Engineer: The target is a peptidase C51 domain-containing protein from Bacteroidota, possibly just one domain of it: MNPAVGMGERIVGIANGYVGSIDYNLLSKKGDFLPGNTKCNKFVYDVLLQAGASPGLPNQPGRWGMPGPKPPIAAQWANANYNISGWVVVSSPMPGDVASFSGHVGIVSGNGLTISATLHNGVVRNDWGFRTGRTPVFRRFVGYSQYY

The starting design is a 73-residue minibinder: QEFNPAGSSDEEIINYAVPRMVEIVRANPGASRAELLRLMRDDVRLFDKAVRNTGERLTREELLDIIQELARQ

Backbone model:
Amino acid sequence: MNPAVGMGERIVGIANGYVGSIDYNLLSKKGDFLPGNTKCNKFVYDVLLQAGASPGLPNQPGRWGMPGPKPPIAAQWANANYNISGWVVVSSPMPGDVASFSGHVGIVSGNGLTISATLHNGVVRNDWGFRTGRTPVFRRFVGYSQYY
Amino acid sequence: QEFNPAGSSDEEIINYAVPRMVEIVRANPGASRAELLRLMRDDVRLFDKAVRNTGERLTREELLDIIQELARQ
């Protein structure tokens, strides 16, 4: 493992690899996320899991009889009073942070851009999280990486 | 049982409205696209309101294309 690579840079690198994928749009199935379900939060969760920055979710309801956590929904990421283990609310975004409004969540990629899974066109890099007139809730990883 | 959009997140609203639109398509196999949009008008209104915060823009034709494809599944 390259010790010079920070978690934020790792998260952005993984998210960039998904740009163009339609595996998270409204028509696709992704694990337990069925066609007709929004999947922006599943995209973020899968990126964070792959990076070793998985959000701990002991307070998110699991499936009956199944111990695994569910990906936080965009509204949970965007609720500053909702605890997401390993992730803290920050006022100034940096690459690798999670940006969220109640209806959509994505990854800050830098240079005023975000990467997120859209309902039709799939995973895109655009200015969604930095448009004027509104500010998302930003969160940063401060937990313990499972890859170190 | 009773859905309350005022107390729901945008994700919950989308996940409520999309299956309802799919069922309208499935229940009306001979209907024109204009008639389908009329029948699902309230659900389209909920969907459009919830999607507004994402910065995504789907035309009504794009939405109907997606809903019709879902209904075929």
């Amino acid at each position: 493992m390259n010790p010079a690579v920070g978690m934020g840079e790792r998260i952005v690198g993984i998210a960039n690899g998904y740009v163009g994928s339609i595996d998270y749009n409204l028509l696709s199935k992704k694990g337990d996320f069925l066609p007709g379900n929004t999947k922006c939060n599943k995209f973020v969760y899968d990126v964070l899991l792959q990076a070793g920055a998985s959000p701990g979710l002991p307070n998110q309801p699991g499936r009956w009889g199944m111990p695994g956590p569910k990906p936080p929904i965009a509204a949970q990421w965007a609720n500053a009073n909702y605890n997401i283990s390993g992730w803290v609310v920050v006022s100034s975004p940096m690459p690798g942070d999670v940006a969220s409004f109640s209806g959509h969540v994505g990854i800050v990629s830098g240079n005023g851009l975000t990467i997120s899974a859209t309902l039709h066109n799939g995973v895109v890099r655009n200015d969604w999280g930095f448009r004027t007139g509104r500010t998302p809730v930003f969160r940063r990883f401060v937990g313990y990486s499972q890859y170190y | 049982q009773e859905f309350n959009p005022a107390g729901s997140s945008d994700e919950e609203i989308i996940n409520y409205a999309v299956p309802r639109m799919v069922e309208i398509v499935r229940a009306n196999p001979g209907a024109s696209r204009a008639e389908l949009l009329r029948l699902m008008r309230d659900d389209v209104r909920l969907f459009d309101k919830a999607v507004r915060n994402t910065g995504e823009r789907l035309t009504r034709e794009e939405l109907l294309d997606i809903i019709q494809e879902l209904a075929r599944q």

How does it sit?

Analyst: The structures and outcomes here are computed predictions, plausible but not verified by measurement. The binder's first helix lies along the target's Gly36, Thr38, Ala74 and Ser102. Its second helix and the following loop meet the target's Leu119, Trp128, Arg131 and Arg134, while its third covers the target's Leu26, Leu27, Pro35 and His120.

Engineer: The first step pairs V51L with I66M. The binder's Val51 rests on the target's Leu119, and Ile66 on the target's Leu26, Leu27 and His120. Should I expect these mutations to boost binding?

Analyst: Yes, a boost is likely, and both enter the working design. Leu51 only grazes the target's Leu119, but Met66 reaches it while keeping the isoleucine's contacts. Flexible methionine may fit this largely nonpolar patch better, though neither mutation is tested alone.

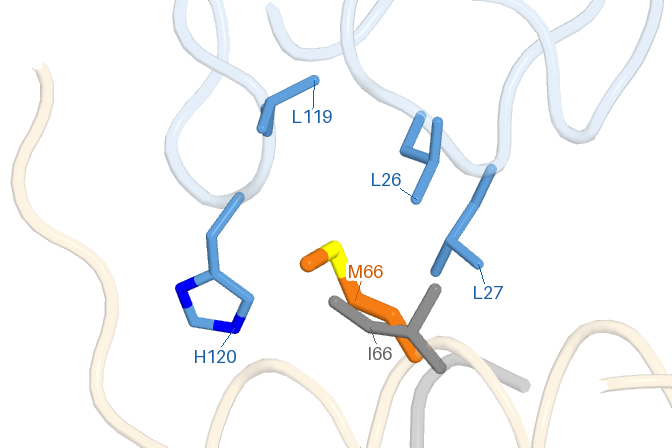
I66M beside the target's Leu26, Leu27, Leu119 and His120, with the old side chain gray, the new one orange and target residues blue. In every panel, a dashed line is a polar contact in that particular model; the text follows the consensus of the predictions, so the two can differ.

Engineer: The binder's Pro19, in the first helix, has no lasting target contact. Does P19G disrupt the association?

Analyst: No, association is predicted to be promoted, and Gly19 is kept. It makes no lasting contact either, so the interface offers little explanation. Proline cannot donate a backbone hydrogen bond, and removing it may let the helix settle more favorably.

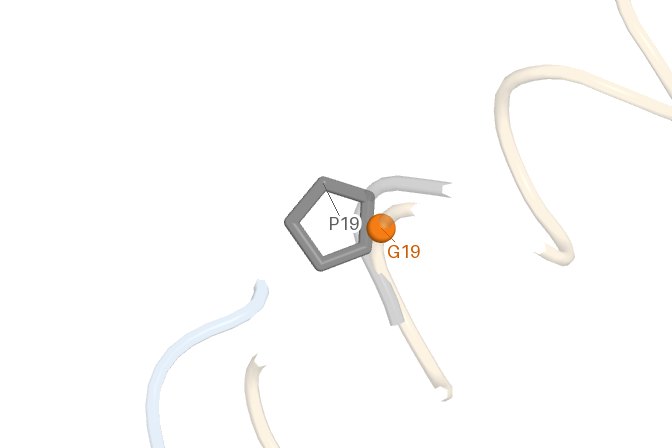
P19G, with no target residue close enough to be drawn.

Engineer: The binder's Ile14 touches the target's Thr38, and the backbone of its loop residue Gly55 hydrogen-bonds to the target's Arg131. What is the net effect of I14V with G55T?

Analyst: Essentially none is predicted, so neither is adopted. Val14 still touches Thr38. Thr55 trades the backbone bond for a hydrogen bond to the target's Asn126 and contact with its Trp128 and Arg131, perhaps an even exchange.

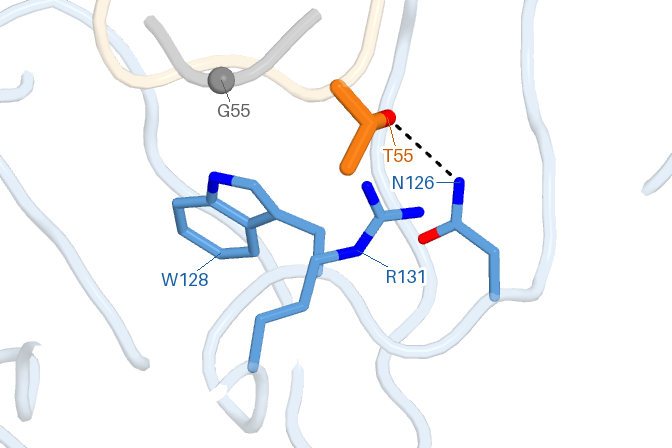
G55T near the target's Asn126, Trp128 and Arg131, with the old binder laid onto the new pose.

Engineer: In the first helix, the binder's Glu11 lies against the target's Ile73, Ala74 and Gly103 and hydrogen-bonds to the Ala74 backbone. Should I expect E11Q to boost binding?

Analyst: Yes, a boost is likely, and Gln11 joins the working design. It retains the Ala74 bond and replaces the packing with hydrogen bonds to the target's Thr38 and Asn41. An amide can both donate and accept hydrogen bonds, and probably suits this uncharged site better than a carboxylate does.

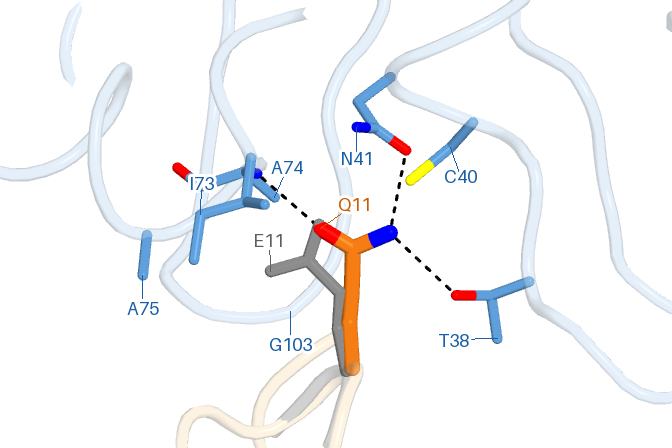
E11Q among the target's Thr38, Asn41, Ile73, Ala74 and Gly103.

Engineer: The binder's loop residue Glu56 touches the target's His104 and hydrogen-bonds to its Leu119 backbone. Does E56R disrupt the association?

Analyst: Yes, disruption is predicted, so Glu56 stays. Arg56 gives up both interactions and leans on the target's Trp128. An arginine side chain cannot accept a hydrogen bond as glutamate can, and more positive charge may be unwelcome in a loop facing the target's Arg131.

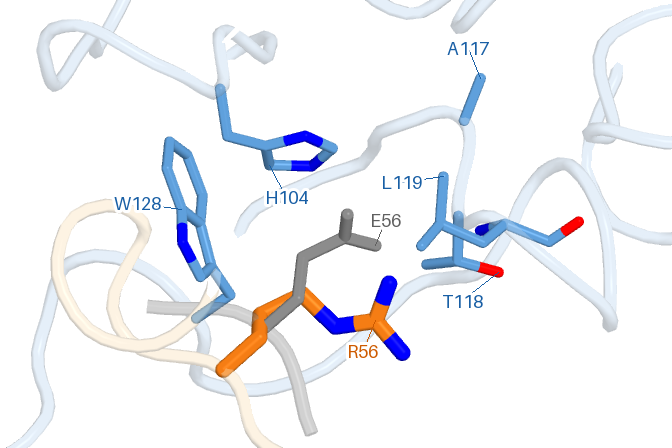
E56R near the target's His104, Leu119 and Trp128.

Engineer: The binder's terminal Gln73 just brushes the target's Leu27 and Pro35. What is the net effect of Q73N?

Analyst: No net effect on binding is expected, and Gln73 remains. The shorter asparagine has no persistent target contact, suggesting that the glutamine's light touch contributes little.

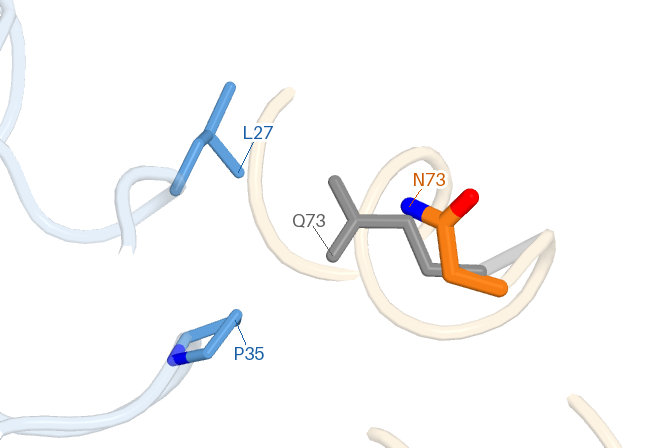
Q73N near the target's Leu27 and Pro35.

Engineer: The binder's Val18 sits against the target's Leu26 and Gly36. Its Thr54, ending the second helix, touches the target's Gly103 and makes a backbone hydrogen bond to Trp128. Should I expect V18I with T54Y to boost binding?

Analyst: No, expect a large decline; both are dropped. Ile18 keeps only the Leu26 contact. Tyr54 spreads across the target's Gly103, His104 and Leu119 but loses the Trp128 bond, and the binder's neighboring Gly55 loses its bond to the target's Arg131. The ring may displace the loop, though Ile18 could also be responsible.

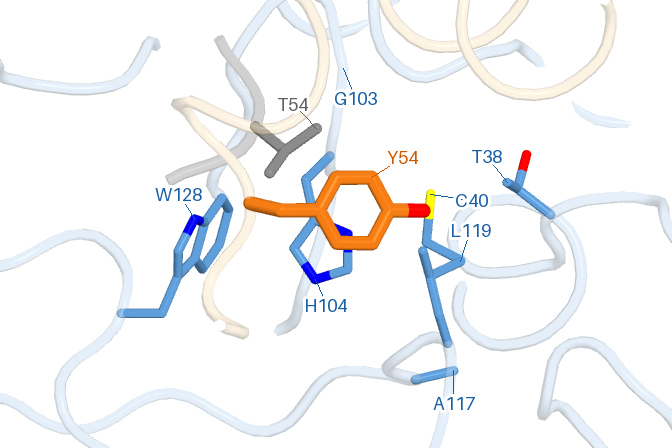
T54Y near the target's Gly103, His104, Leu119 and Trp128.

Engineer: The binder's Gln11 hydrogen-bonds to the target's Thr38, Asn41 and Ala74, and the backbone of its Asn53, in the second helix, to the target's Arg134. Does Q11E with N53D disrupt the association?

Analyst: Yes, the predicted association is weaker, and neither is kept. Asp53 forms a salt bridge with Arg134 and hydrogen bonds to the target's Ser102, Gly103 and Trp128. Meanwhile Glu11 loses the Thr38 and Asn41 bonds, and the binder's Asp10 lets go of Ser102. Undoing the favorable E11Q may explain the decline, so the aspartate's own effect is uncertain.

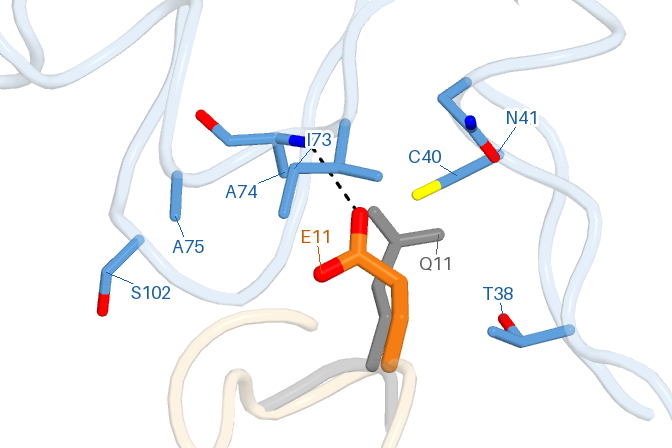
Q11E near the target's Thr38, Asn41 and Ala74.

Engineer: With the binder's Gln11 again bonded to the target's Thr38, Asn41 and Ala74, what is the net effect of Q11N?

Analyst: The prediction is no net effect, so Gln11 stays. Asn11 keeps a hydrogen bond to Thr38 and bonds to the target's Gly103 backbone in place of the other partners. A neutral amide seems to matter more here than its length.

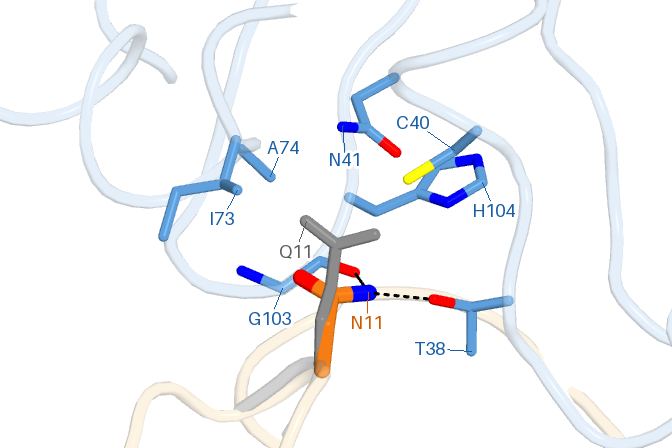
Q11N near the target's Thr38, Asn41, Ala74 and Gly103.

Engineer: The binder's Asn53 holds the target's Arg134 through its backbone. Should I expect N53I to boost binding?

Analyst: No, expect a decline, which leaves Asn53 in place. Ile53 preserves that bond, although the binder's Arg52 loses its own bond to Arg134. The contacts give no clear cause; a branched, nonpolar side chain may fit poorly at this polar helix end.

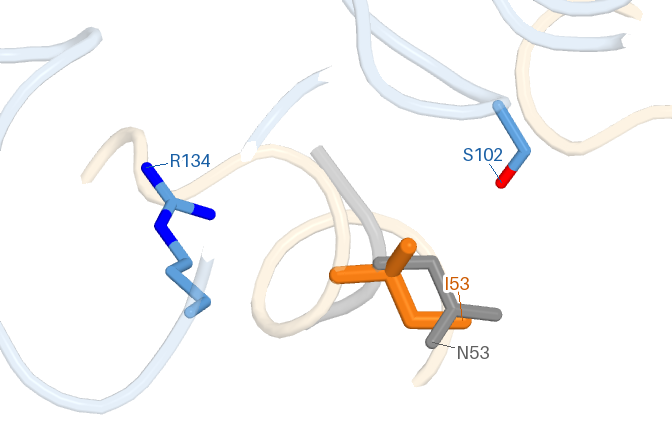
N53I near the target's Ser102 and Arg134.

Engineer: The binder's Arg52, in the same helix, also bonds to the target's Arg134 through its backbone. Does R52V disrupt the association?

Analyst: No, association is predicted to be about the same, and the working design is unchanged. Val52 makes the same bond, though the binder's Asn53 loses its own. The side chain at 52 appears to matter little.

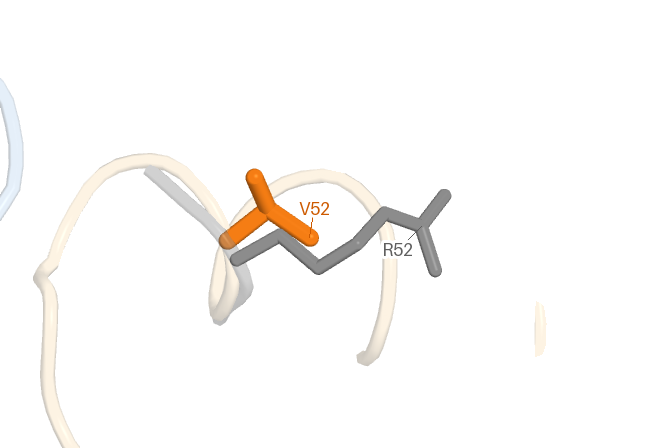
R52V, with no target residue close enough to be drawn.

Engineer: In the first helix, the binder's Ile14 rests on the target's Thr38. What is the net effect of I14L?

Analyst: No net effect is predicted, and Ile14 is retained. Leucine touches Thr38 too, as valine does, so this contact seems to accept several aliphatic shapes.

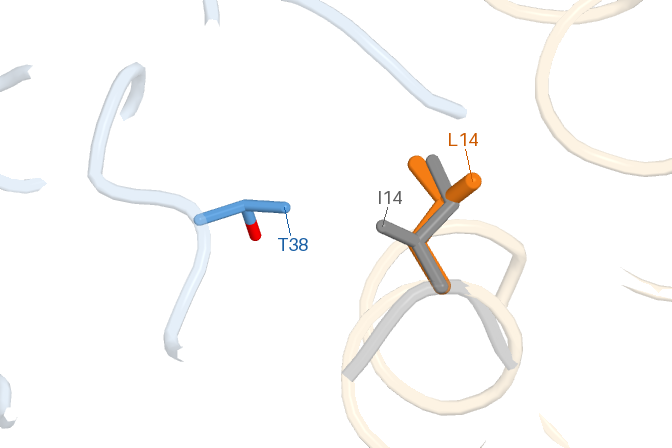
I14L beside the target's Thr38.

Engineer: The binder's Asp10, early in the first helix, hydrogen-bonds to the target's Ser102 and lies against both it and Gly103. Should I expect D10T to boost binding?

Analyst: No, expect no real change, so Asp10 stays. Thr10 keeps only the Gly103 contact, which suggests that neither the negative charge nor the Ser102 bond is essential.

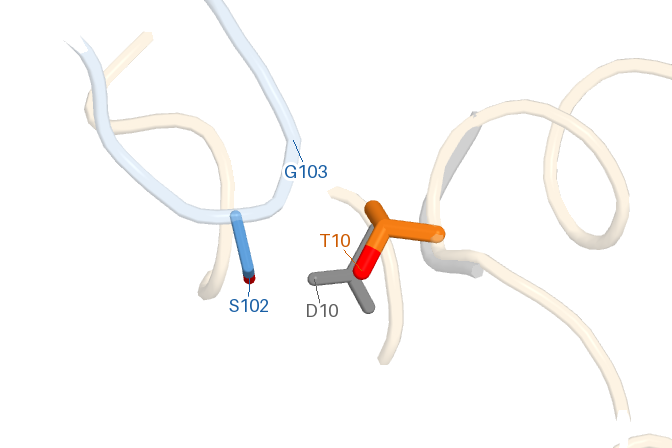
D10T near the target's Ser102 and Gly103.

Engineer: The binder's Val18 touches the target's Leu26 and Gly36. Its Leu70, in the third helix, covers those and the target's Leu27 and Pro35. Does V18G with L70M disrupt the association?

Analyst: Yes, severe disruption is predicted, and both are discarded. Gly18 scarcely reaches Gly36, while Met70 keeps only Leu27 and Pro35. Both positions lose Leu26, probably loosening a shared nonpolar cluster, but their separate effects are unknown.

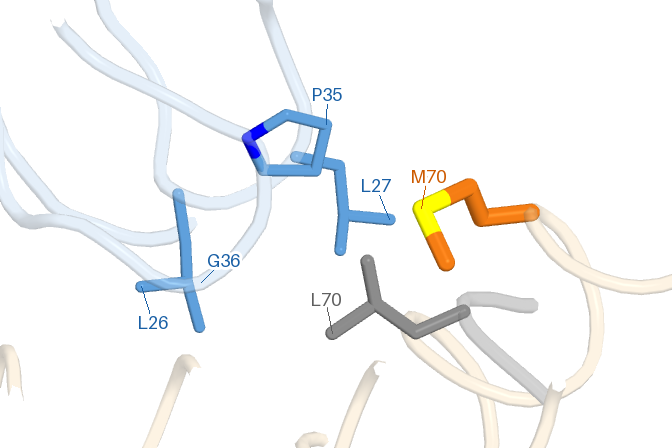
L70M near the target's Leu26, Leu27, Pro35 and Gly36.

Engineer: The binder's Thr54 meets the target's Gly103 and Trp128, and its Gln73 skims the target's Leu27 and Pro35. What is the net effect of T54I with Q73I?

Analyst: A net loss in binding is predicted, so neither is adopted. Ile54 keeps the threonine's contacts and adds the target's His104, which the binder's Glu56 no longer touches. Ile73 rests on Pro35. Glu56 also loses His104 in the Tyr54 variant, hinting at crowding, although neither step isolates position 54.

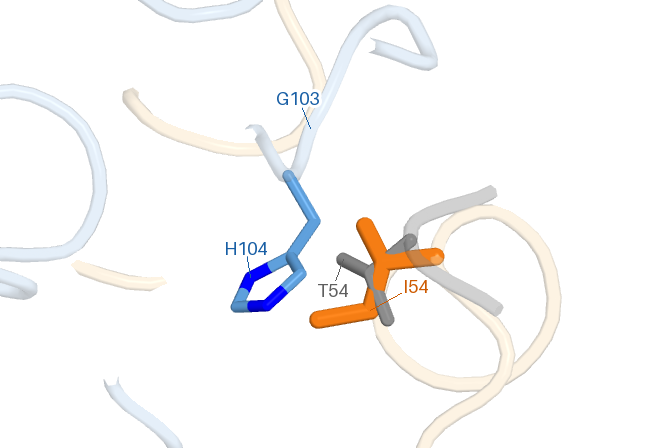
T54I beside the target's Gly103 and His104.

Engineer: The binder's Asp10 engages the target's Ser102 and Gly103, and its Phe47, in the second helix, now only grazes the target's Leu119. Should I expect D10E with F47K to boost binding?

Analyst: No, expect a decline; neither is carried forward. Glu10 reproduces the aspartate's contacts, Lys47 has no lasting target contact, and the binder's Arg52 and Asn53 lose their bonds to the target's Arg134. Swapping an aromatic ring for a charge may unsettle the second helix, though Glu10 cannot be ruled out.

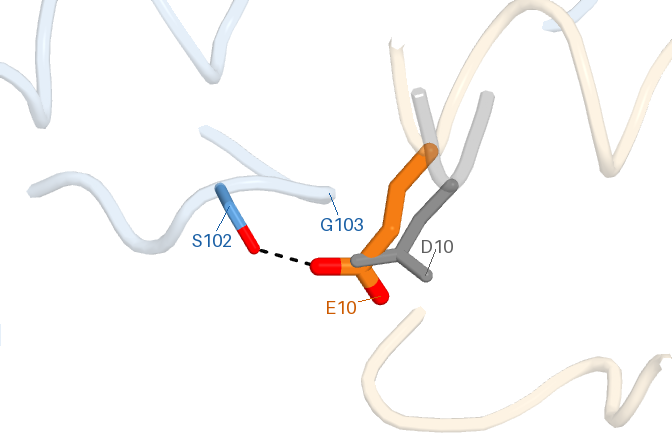
D10E beside the target's Ser102 and Gly103.

Engineer: Which design comes out best overall?

Analyst: The one carrying E11Q, P19G, V51L and I66M, with a confidently modelled interface and predicted binding far better than the start: QEFNPAGSSDQEIINYAVGRMVEIVRANPGASRAELLRLMRDDVRLFDKALRNTGERLTREELLDMIQELARQ

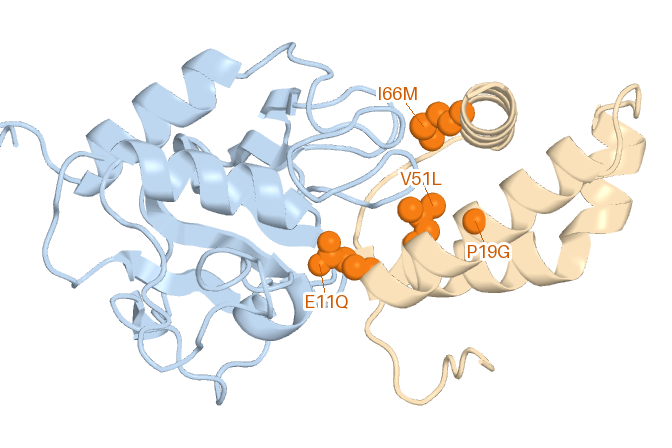
The whole final complex, with the target pale blue, the binder pale orange and side chains that differ from the start as orange spheres.

Engineer: So what does this target want from a binder?

Analyst: The predictions favor a neutral amide at binder position 11, bonding to the target's Thr38, and nonpolar cover from the binder's Val18, Met66 and Leu70 over the target's Leu26, Leu27, Pro35, Gly36 and Leu119. Methionine at 66 is supported only together with Leu51, and glycine is preferred to proline at 19.

They also favor keeping the binder's Asn53, Thr54 and Glu56, in a stretch that hydrogen-bonds, largely through its backbone, to the target's Arg134, Trp128, Arg131 and Leu119. Binder position 14 accepts various aliphatic residues, and positions 10, 52, 55 and 73 each tolerate some change.

In the binder, the predictions argue against glutamate at 11, isoleucine at 53 and arginine at 56. Paired mutations also suggest caution about resizing Val18, replacing Leu70, enlarging Thr54 or putting lysine at 47.